Client: The target is bacterial translation initiation factor IF-1: MPRPPDLVDGVVVEPLPDGMFWVELENGVKVLAHVADRLRTHFPRLLAGDRVRVELAETDRSRGRIKEIRR

The starting antibody Fv is: VH: QVQLVQSGAEVKKPGASVKVSCKASGYTFTRGTMNWVRQATGQGLEWMGWMQLKNDVTGYAQKFQGRVTMTRNTSISTAYMELSSLRSEDTAVYYCARNKRRSRGGWGYGMGVWGQGTTVTVSS VL: QSVLTQPPSVSAAPGQKVTISCSGSSSNIGTQRVYWYQQLPGTAPKLLIYSNNKRPSGIPDRFSGSKSGTSATLGITGLQTGDEADYYCGTWDTSGSAQDVFGGGTKLTVL

A model of the two together, with the target as the first chain:
Amino acid sequence: MPRPPDLVDGVVVEPLPDGMFWVELENGVKVLAHVADRLRTHFPRLLAGDRVRVELAETDRSRGRIKEIRR
Amino acid sequence: QVQLVQSGAEVKKPGASVKVSCKASGYTFTRGTMNWVRQATGQGLEWMGWMQLKNDVTGYAQKFQGRVTMTRNTSISTAYMELSSLRSEDTAVYYCARNKRRSRGGWGYGMGVWGQGTTVTVSS
Amino acid sequence: QSVLTQPPSVSAAPGQKVTISCSGSSSNIGTQRVYWYQQLPGTAPKLLIYSNNKRPSGIPDRFSGSKSGTSATLGITGLQTGDEADYYCGTWDTSGSAQDVFGGGTKLTVL
């Protein structure tokens, strides 16, 4: 059975053009992330300081997809 | 207080594997990330990889991809680093080091807590 | 050769000031937070500066950090003989898959 994707905790640092964001992960790295398609229709406005969970790309751990937004 | 205590020194032959343990105390083990860093005698620090302790998400340095495995056992607050296919160049002191979640008013803490180090000697 | 370049050694007299430089690139220092570590002889490294210029609890304010462009600087004032150590800068590098990288280290001698 495939595992569900594991998510890394992070905080939005800065919005970028074209729906991208700098997100600082729990380990201190800033990664480039975009919002998952499902979330785009529900949470279009992410701001600096927002807490998120990120799925890192399998082949490039410096990029990711925001899968959850936390309070 | 917050401490990381590592397993004792190891002597290995080339081609073997080594598994170093790192037991945490004084904080909630699953908060933050664990790093592994090594240092050969008279050399600088070399990062090997990290693990988010809440789950088993890892990131390994490219140099060690395929030879290193990082795991943890949350019930005993212990992280592990296993390095396989050992060579003499792997002789070093191996450290575990912990990042914390972002504290109030600031972004992450770098590697704020370090284990005492574990000497691994690889010789024929 | 280290991704981050530090001078191999620096020295100054007790009471003086020294700075230690760390040169990187846009894929590391230019975009990522910088950390500094002190390693006293025979001991594990100790976090000295995090997030470019912040001190953990217990680090005196005579230690300072800054960054500008793709370079970072550690400053130490009021040098004491107990400051003799190796000093490493560290940061994340994202030119490939993200990895943490260290400078080659700077040996500080207090004469």
């Amino acid at each position: 059975m495939p595992r569900p994707p594991d998510l890394v905790d992070g905080v939005v640092v800065e919005p970028l053009p074209d729906g991208m964001f700098w997100v600082e992960l729990e380990n201190g790295v800033k990664v480039l992330a975009h919002v998952a398609d499902r979330l785009r229709t529900h949470f279009p406005r992410l701001l600096a300081g927002d807490r998120v969970r990120v799925e890192l790309a399998e082949t490039d751990r410096s990029r990711g997809r925001i899968k959850e937004i936390r309070r | 207080q917050v401490q990381l205590v590592q397993s004792g020194a190891e002597v290995k032959k080339p081609g073997a594997s080594v598994k170093v343990s790192c037991k945490a105390s004084g904080y909630t083990f699953t908060r933050g990330t664990m790093n592994w860093v090594r240092q050969a005698t008279g050399q600088g620090l070399e990062w090997m990889g990290w693990m988010q302790l809440k789950n088993d998400v890892t990131g390994y340095a490219q140099k060690f991809q395929g030879r290193v495995t990082m795991t943890r056992n949350t019930s005993i607050s212990t992280a592990y680093m296993e390095l396989s296919s050992l060579r003499s160049e792997d002789t070093a002191v191996y450290y575990c080091a912990r990042n914390k979640r972002r504290s109030r008013g600031g972004w992450g803490y770098g590697m704020g807590v370090w284990g005492q180090g574990t000497t691994v000697t690889v010789s024929s | 050769q280290s991704v981050l370049t530090q001078p191999p050694s620096v020295s100054a007299a007790p009471g003086q000031k020294v700075t230690i430089s760390c040169s990187g690139s846009s894929s590391n220092i230019g975009t990522q937070r910088v950390y500094w570590y002190q390693q006293l002889p025979g001991t594990a490294p100790k976090l000295l500066i995090y997030s470019n210029n912040k001190r953990p609890s217990g680090i005196p304010d005579r230690f300072s950090g800054s960054k500008s462009g793709t370079s970072a600087t550690l400053g130490i004032t009021g040098l004491q003989t107990g400051d003799e150590a190796d000093y490493y800068c560290g940061t994340w590098d994202t030119s490939g898959s993200a990895q943490d990288v260290f400078g080659g280290g700077t040996k500080l001698t207090v004469l």

Consultant: All structures and changes in binding discussed here are computed predictions, not measurements.

Client: Numbering sequentially along each chain, what does heavy-chain T33→D do?

Consultant: It gives a far poorer predicted binder. The threonine, in CDR-H1, rests against target E26 and N27, while the variant has no dependable placement. A negative charge beside E26 may be repelled. The start remains the parent sequence.

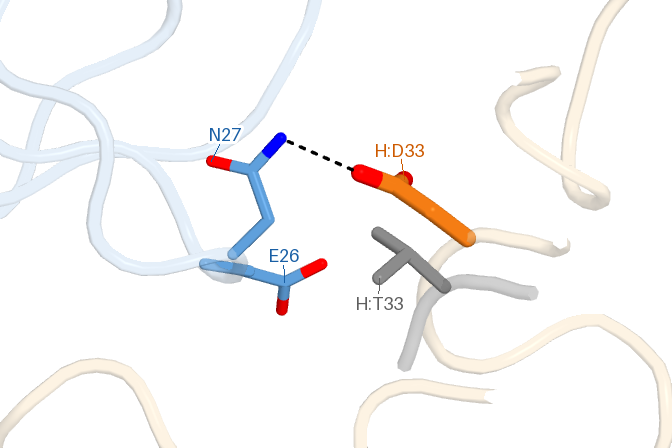
Heavy-chain T33→D beside target E26 and N27, with the old side chain gray, the new one orange and target residues blue. The close-ups each come from a single predicted structure, whose polar contacts are dashed; the text goes by what most predictions agree on, which may be fewer bonds.

Client: What about heavy-chain G32→H / light-chain R33→K?

Consultant: That design comes out far behind in the prediction. In the parent, the glycine's backbone hydrogen-bonds to target E26, and the arginine makes a salt bridge with target E24. Histidine may crowd the loop, or lysine may lack arginine's reach, but the new complex is too uncertain to tell.

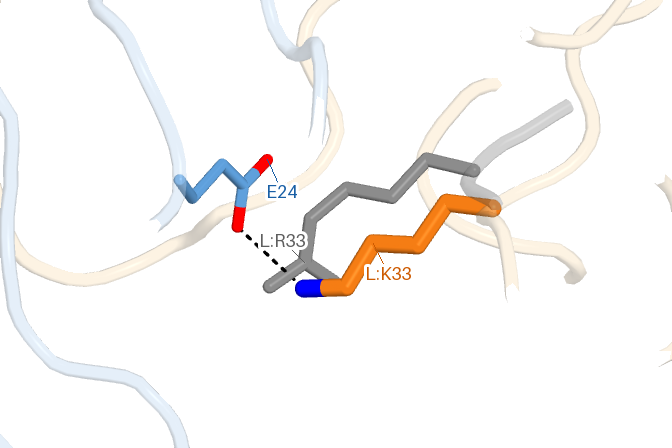
Light-chain R33→K with target E24.

Client: How does heavy-chain N55→H / light-chain Q32→W fare?

Consultant: It is far inferior by the score. The original amides hydrogen-bond to the target backbone, asparagine at L7 and glutamine at K30. Rings may fit those sites badly, though no clear binding arrangement emerges to show it.

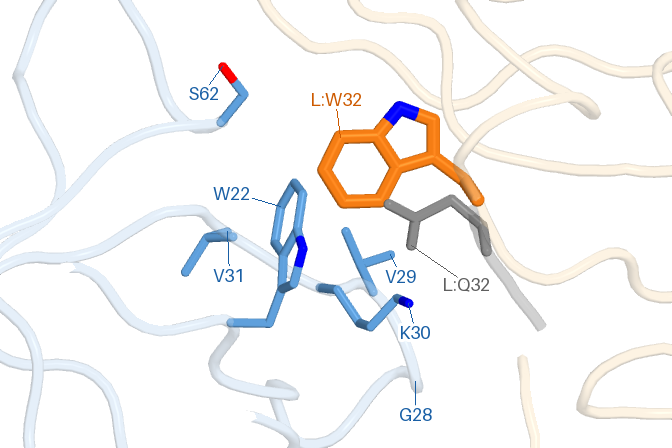
Light-chain Q32→W among target W22, V29, K30 and S62.

Client: And heavy-chain T33→N / G108→R?

Consultant: This is a much poorer predicted binder, with no reliable position on the target. Asparagine gives up the threonine's methyl group near target E26 and N27. Arginine adds a long side chain where glycine only grazes target E24. Either swap could be responsible.

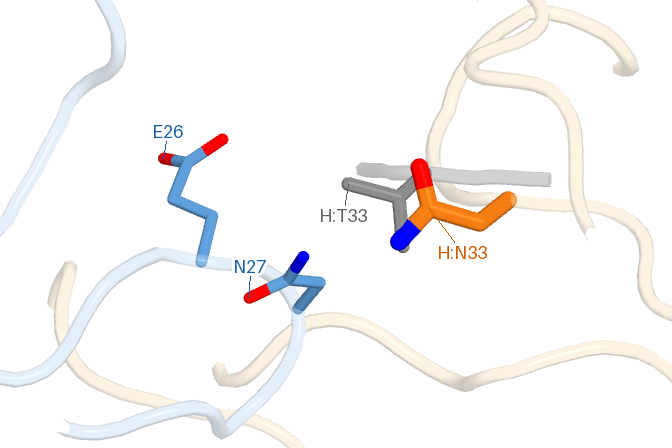
Heavy-chain T33→N next to target E26 and N27.

Client: What happens with light-chain T31→F?

Consultant: It comes out ahead in the prediction and becomes the parent sequence. This CDR-L1 position keeps its backbone hydrogen bond to target K30, and the new ring packs against target W22 and K30. An aromatic face and a lysine's hydrocarbon stem both suit phenylalanine, which probably explains the gain. Heavy-chain W107 also picks up contact with target L25.

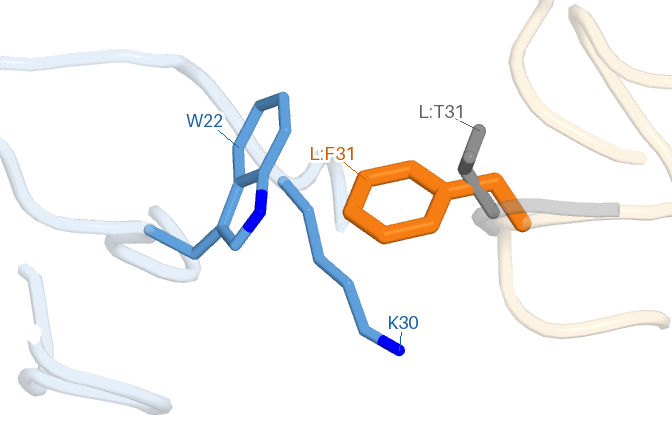
Light-chain T31→F with target W22 and K30.

Client: What of heavy-chain W107→R / light-chain F31→Q / light-chain S97→E?

Consultant: By the score it is far inferior to the new parent. The tryptophan spreads over target D9 to V11 and E24 to E26, whereas arginine only brushes E24. Glutamine hardly reaches target W22 and K30, and glutamate lies against target R61 without the serine's hydrogen bond to its backbone. Losing both aromatic contacts is a likely cause, though the swaps cannot be separated.

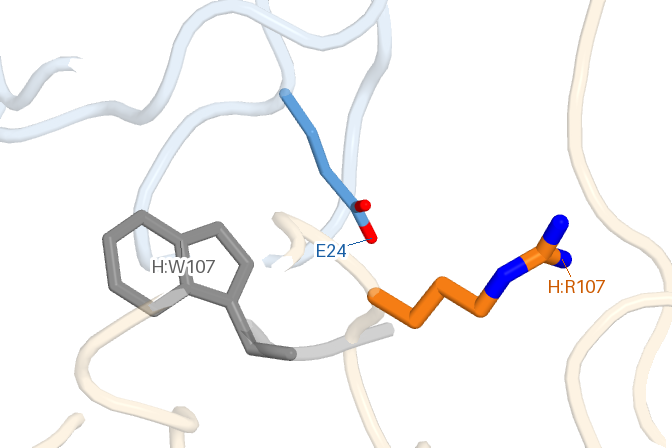
Heavy-chain W107→R near target E24, with the old binder laid onto the new pose.

Client: Where does heavy-chain W50→F / R101→E / G105→F land?

Consultant: Far behind in the prediction, and its contacts cannot be trusted. In the parent, the tryptophan touches target L56, the arginine pairs with target D9, and the glycine skims target V11. Reversing the charge opposite D9 is a plausible problem, but so are the smaller ring and the lost glycine flexibility.

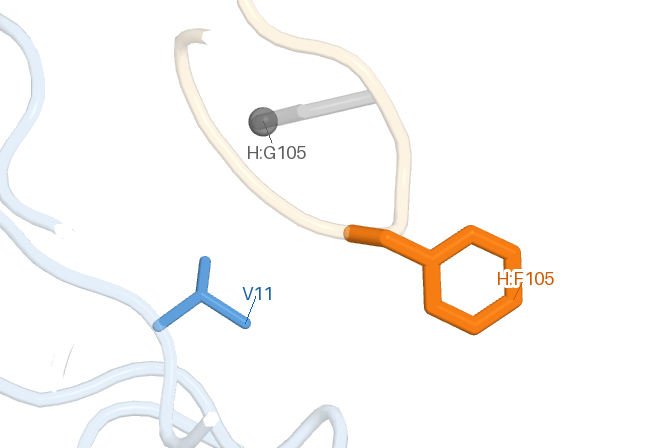
Heavy-chain G105→F near target V11, with the variant laid onto the earlier design's pose.

Client: How about heavy-chain G108→K / light-chain R33→N?

Consultant: It is a far poorer predicted binder, with no settled placement. Neutral asparagine cannot keep the arginine's salt bridge to target E24, although it removes a like charge near target K30. Lysine may also be too large for the glycine's spot by target E24 and G28.

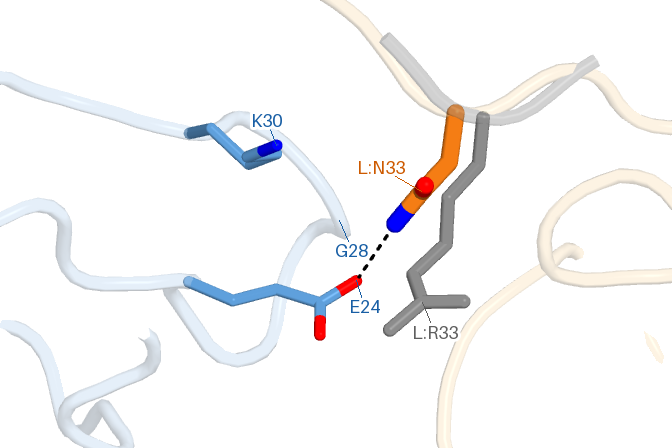
Light-chain R33→N with target E24, G28 and K30.

Client: What does heavy-chain T58→D change?

Consultant: The design is about level by the score, so the parent sequence stays. Aspartate keeps the backbone hydrogen bond to target R61 and adds a salt bridge to it. Meanwhile heavy-chain Q52 trades packing against target V8 for a hydrogen bond to target E26. The new charge pair may only repay the cost of shedding water.

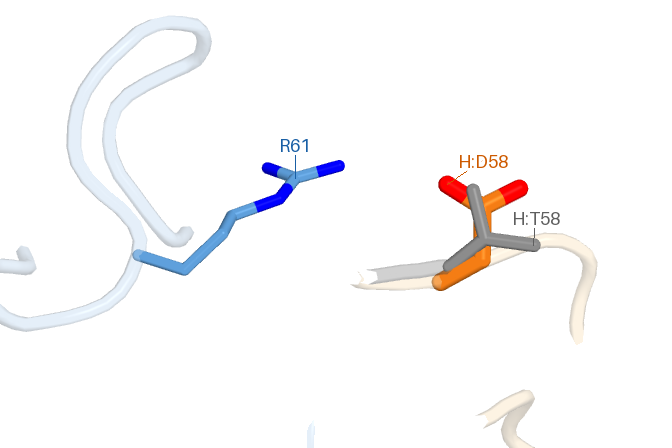
Heavy-chain T58→D beside target R61.

Client: And heavy-chain N55→I / W107→Y?

Consultant: The pair comes out far behind in the prediction, leaving the binding geometry unresolved. Isoleucine's side chain cannot replace the asparagine's hydrogen bond to the target L7 backbone. Tyrosine may also cover less of the patch around target V11 and E24 than tryptophan does.

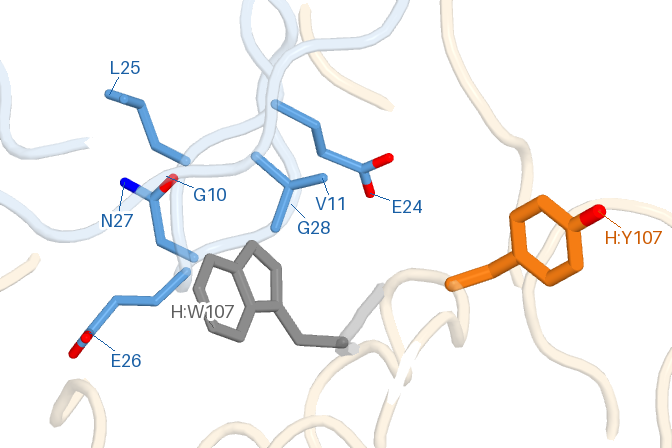
Heavy-chain W107→Y near target V11, E24, L25 and E26, with the variant laid onto the earlier design's pose.

Client: What comes of heavy-chain Q52→W?

Consultant: It roughly ties in the prediction and is not carried forward. Glutamine hydrogen-bonds to the target L7 backbone and touches V8, while tryptophan lies across target V8, L25, E26 and N27. That wider contact may be offset by losing the hydrogen bond, heavy-chain T33's contact with target E26, and heavy-chain K54's salt bridge to target D9.

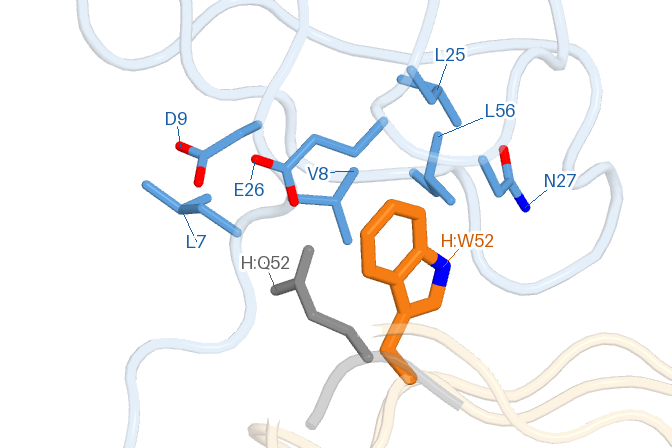
Heavy-chain Q52→W among target L7, V8, L25, E26 and N27.

Client: How does heavy-chain N55→M / light-chain F31→S compare?

Consultant: It is inferior by the score. Methionine loses the hydrogen bond to target L7. Serine keeps the backbone bond to target K30 but loses the ring's packing there and against W22. Heavy-chain Q52 also lets go of target L7, and heavy-chain D56 of target R3, suggesting that the effects spread along CDR-H2.

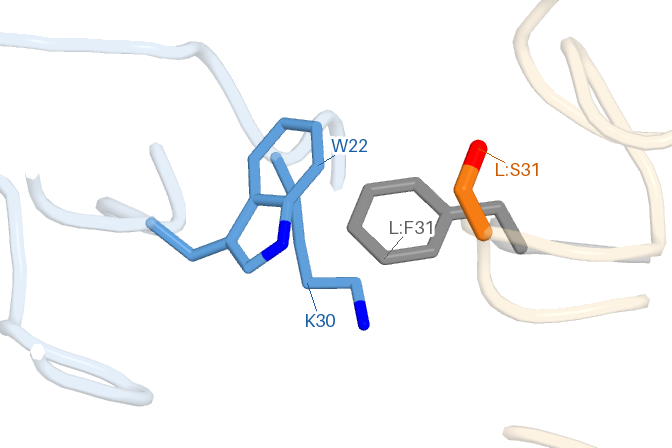
Light-chain F31→S beside target W22 and K30.

Client: What about heavy-chain D56→E / light-chain Q32→L?

Consultant: That is a much poorer predicted binder, without a credible bound structure. The aspartate pairs with target R3 but sits near target D6, so a longer acid might upset the balance. Leucine lacks the amide with which glutamine can bond to the target K30 backbone.

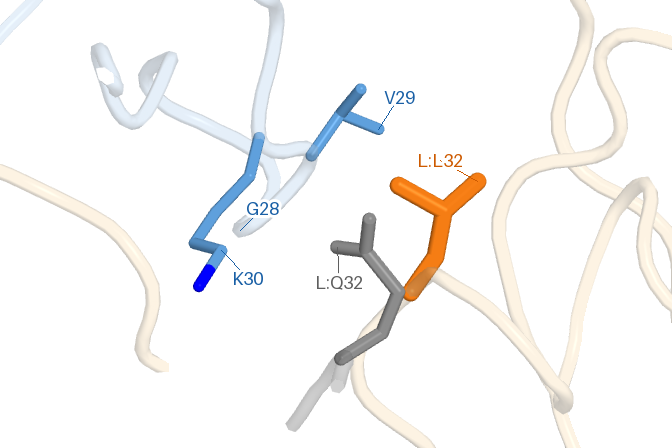
Light-chain Q32→L with target G28, V29 and K30.

Client: And heavy-chain T33→I / light-chain D100→L?

Consultant: This design is superior by the score, and both swaps enter the parent sequence. Isoleucine retains threonine's branched shape and its packing against target E26 and N27. Light-chain position 100 has no consistent target contact before or after. In CDR-H3, R101 moves its salt bridge from target D9 to E26, and G108 gains a backbone hydrogen bond to target E24. The loops may sit more favorably, but neither swap can be credited alone.

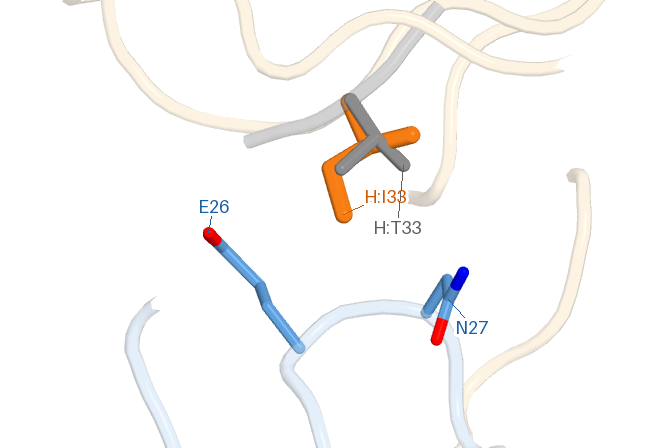
Heavy-chain T33→I next to target E26 and N27.

Client: What follows from light-chain F31→L / S97→T?

Consultant: It comes out behind the updated parent in the prediction. Leucine keeps the contact with target W22 and the backbone bond to K30, but no longer packs against that lysine. Threonine loses the serine's contact with target D60 and its hydrogen bond to the R61 backbone. Both swaps look conservative, yet each seems to loosen the local fit.

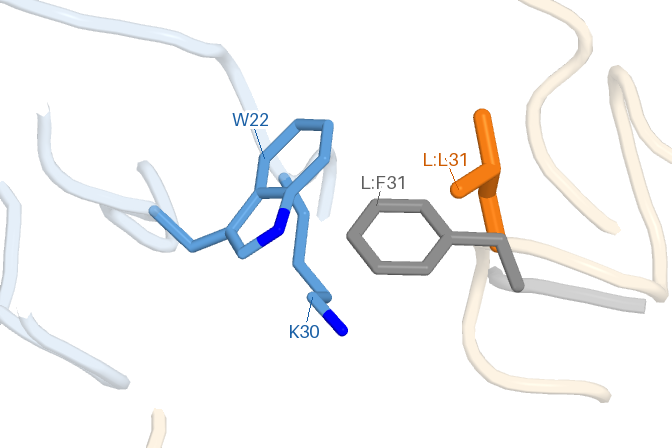
Light-chain F31→L with target W22 and K30.

Client: How does heavy-chain G32→E / N55→M do?

Consultant: It is about an equal predicted binder, and the parent sequence is kept. The glycine only grazes target E26 here, and glutamate finds no lasting partner. Methionine exchanges the hydrogen bond to target L7 for faint contact with P5 and L7. Salt bridges from heavy-chain K54 and R101 also disappear, so the contacts do not explain the tie.

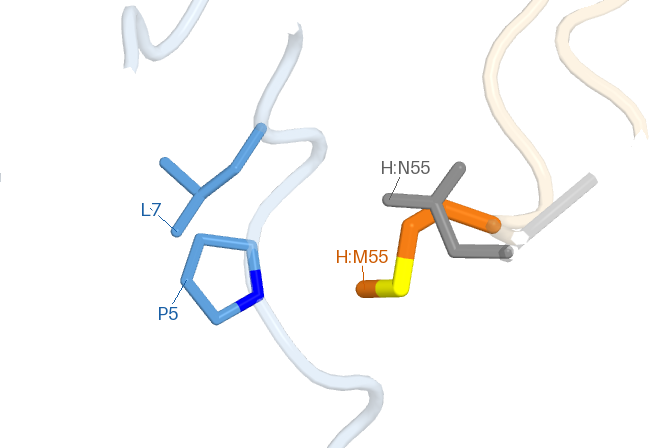
Heavy-chain N55→M near target P5 and L7.

Client: What about heavy-chain L53→P / heavy-chain G106→Y / light-chain Q99→P?

Consultant: It is a better predicted binder and becomes the parent sequence. None of the replaced residues holds a steady target contact. Neither proline does either, and the tyrosine just brushes target E24. Elsewhere, heavy-chain R101 regains its salt bridge to target D9 and packs against E26, while light-chain T94 meets target W22. Some packing against target V8 is lost, as is heavy-chain I33's against E26. The benefit may be indirect, perhaps through stiffer loops.

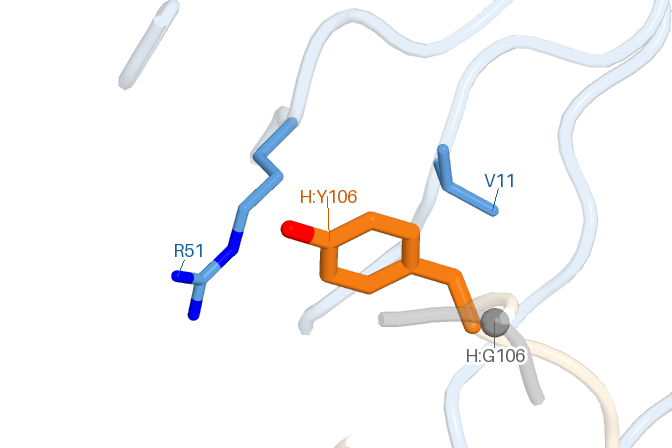
Heavy-chain G106→Y with target V11 and R51.

Client: Which design is best overall?

Consultant: That latest parent, which is far superior to the start by the score, though its predicted interface is only moderately certain. It carries heavy-chain T33→I / L53→P / G106→Y and light-chain T31→F / Q99→P / D100→L: VH: QVQLVQSGAEVKKPGASVKVSCKASGYTFTRGIMNWVRQATGQGLEWMGWMQPKNDVTGYAQKFQGRVTMTRNTSISTAYMELSSLRSEDTAVYYCARNKRRSRGYWGYGMGVWGQGTTVTVSS VL: QSVLTQPPSVSAAPGQKVTISCSGSSSNIGFQRVYWYQQLPGTAPKLLIYSNNKRPSGIPDRFSGSKSGTSATLGITGLQTGDEADYYCGTWDTSGSAPLVFGGGTKLTVL

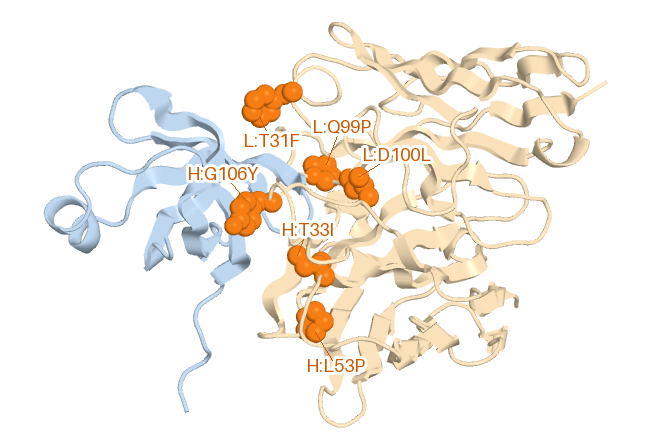
The whole final complex, with the target pale blue, the binder pale orange and side chains that differ from the start as orange spheres.

Client: So what does this target want from a binder?

Consultant: The predictions favor an aromatic ring at light-chain 31, against target W22 and K30, the only gain traced to a single swap. At heavy-chain 33 they favor a branched, uncharged side chain beside target N27. The target's acids are met by arginines, with heavy-chain R101 at D9 and E26 and light-chain R33 at E24. Tryptophans supply packing: heavy-chain W107 at target E24, heavy-chain W50 at L56, and the untested light-chain W92 at N27 and V29. Polar light-chain Q32 and S97 bond to the target backbone, as do heavy-chain Q52 and N55, although those two can change without a net predicted loss.

The predictions argue against aspartate at heavy-chain 33. More tentatively, since these swaps come in combinations, they disfavor replacing those arginines, heavy-chain W50 or W107, or light-chain Q32, and putting long basic residues at heavy-chain 108. An added salt bridge or a larger ring does not guarantee a predicted gain, while loop positions with little direct contact are worth exploring.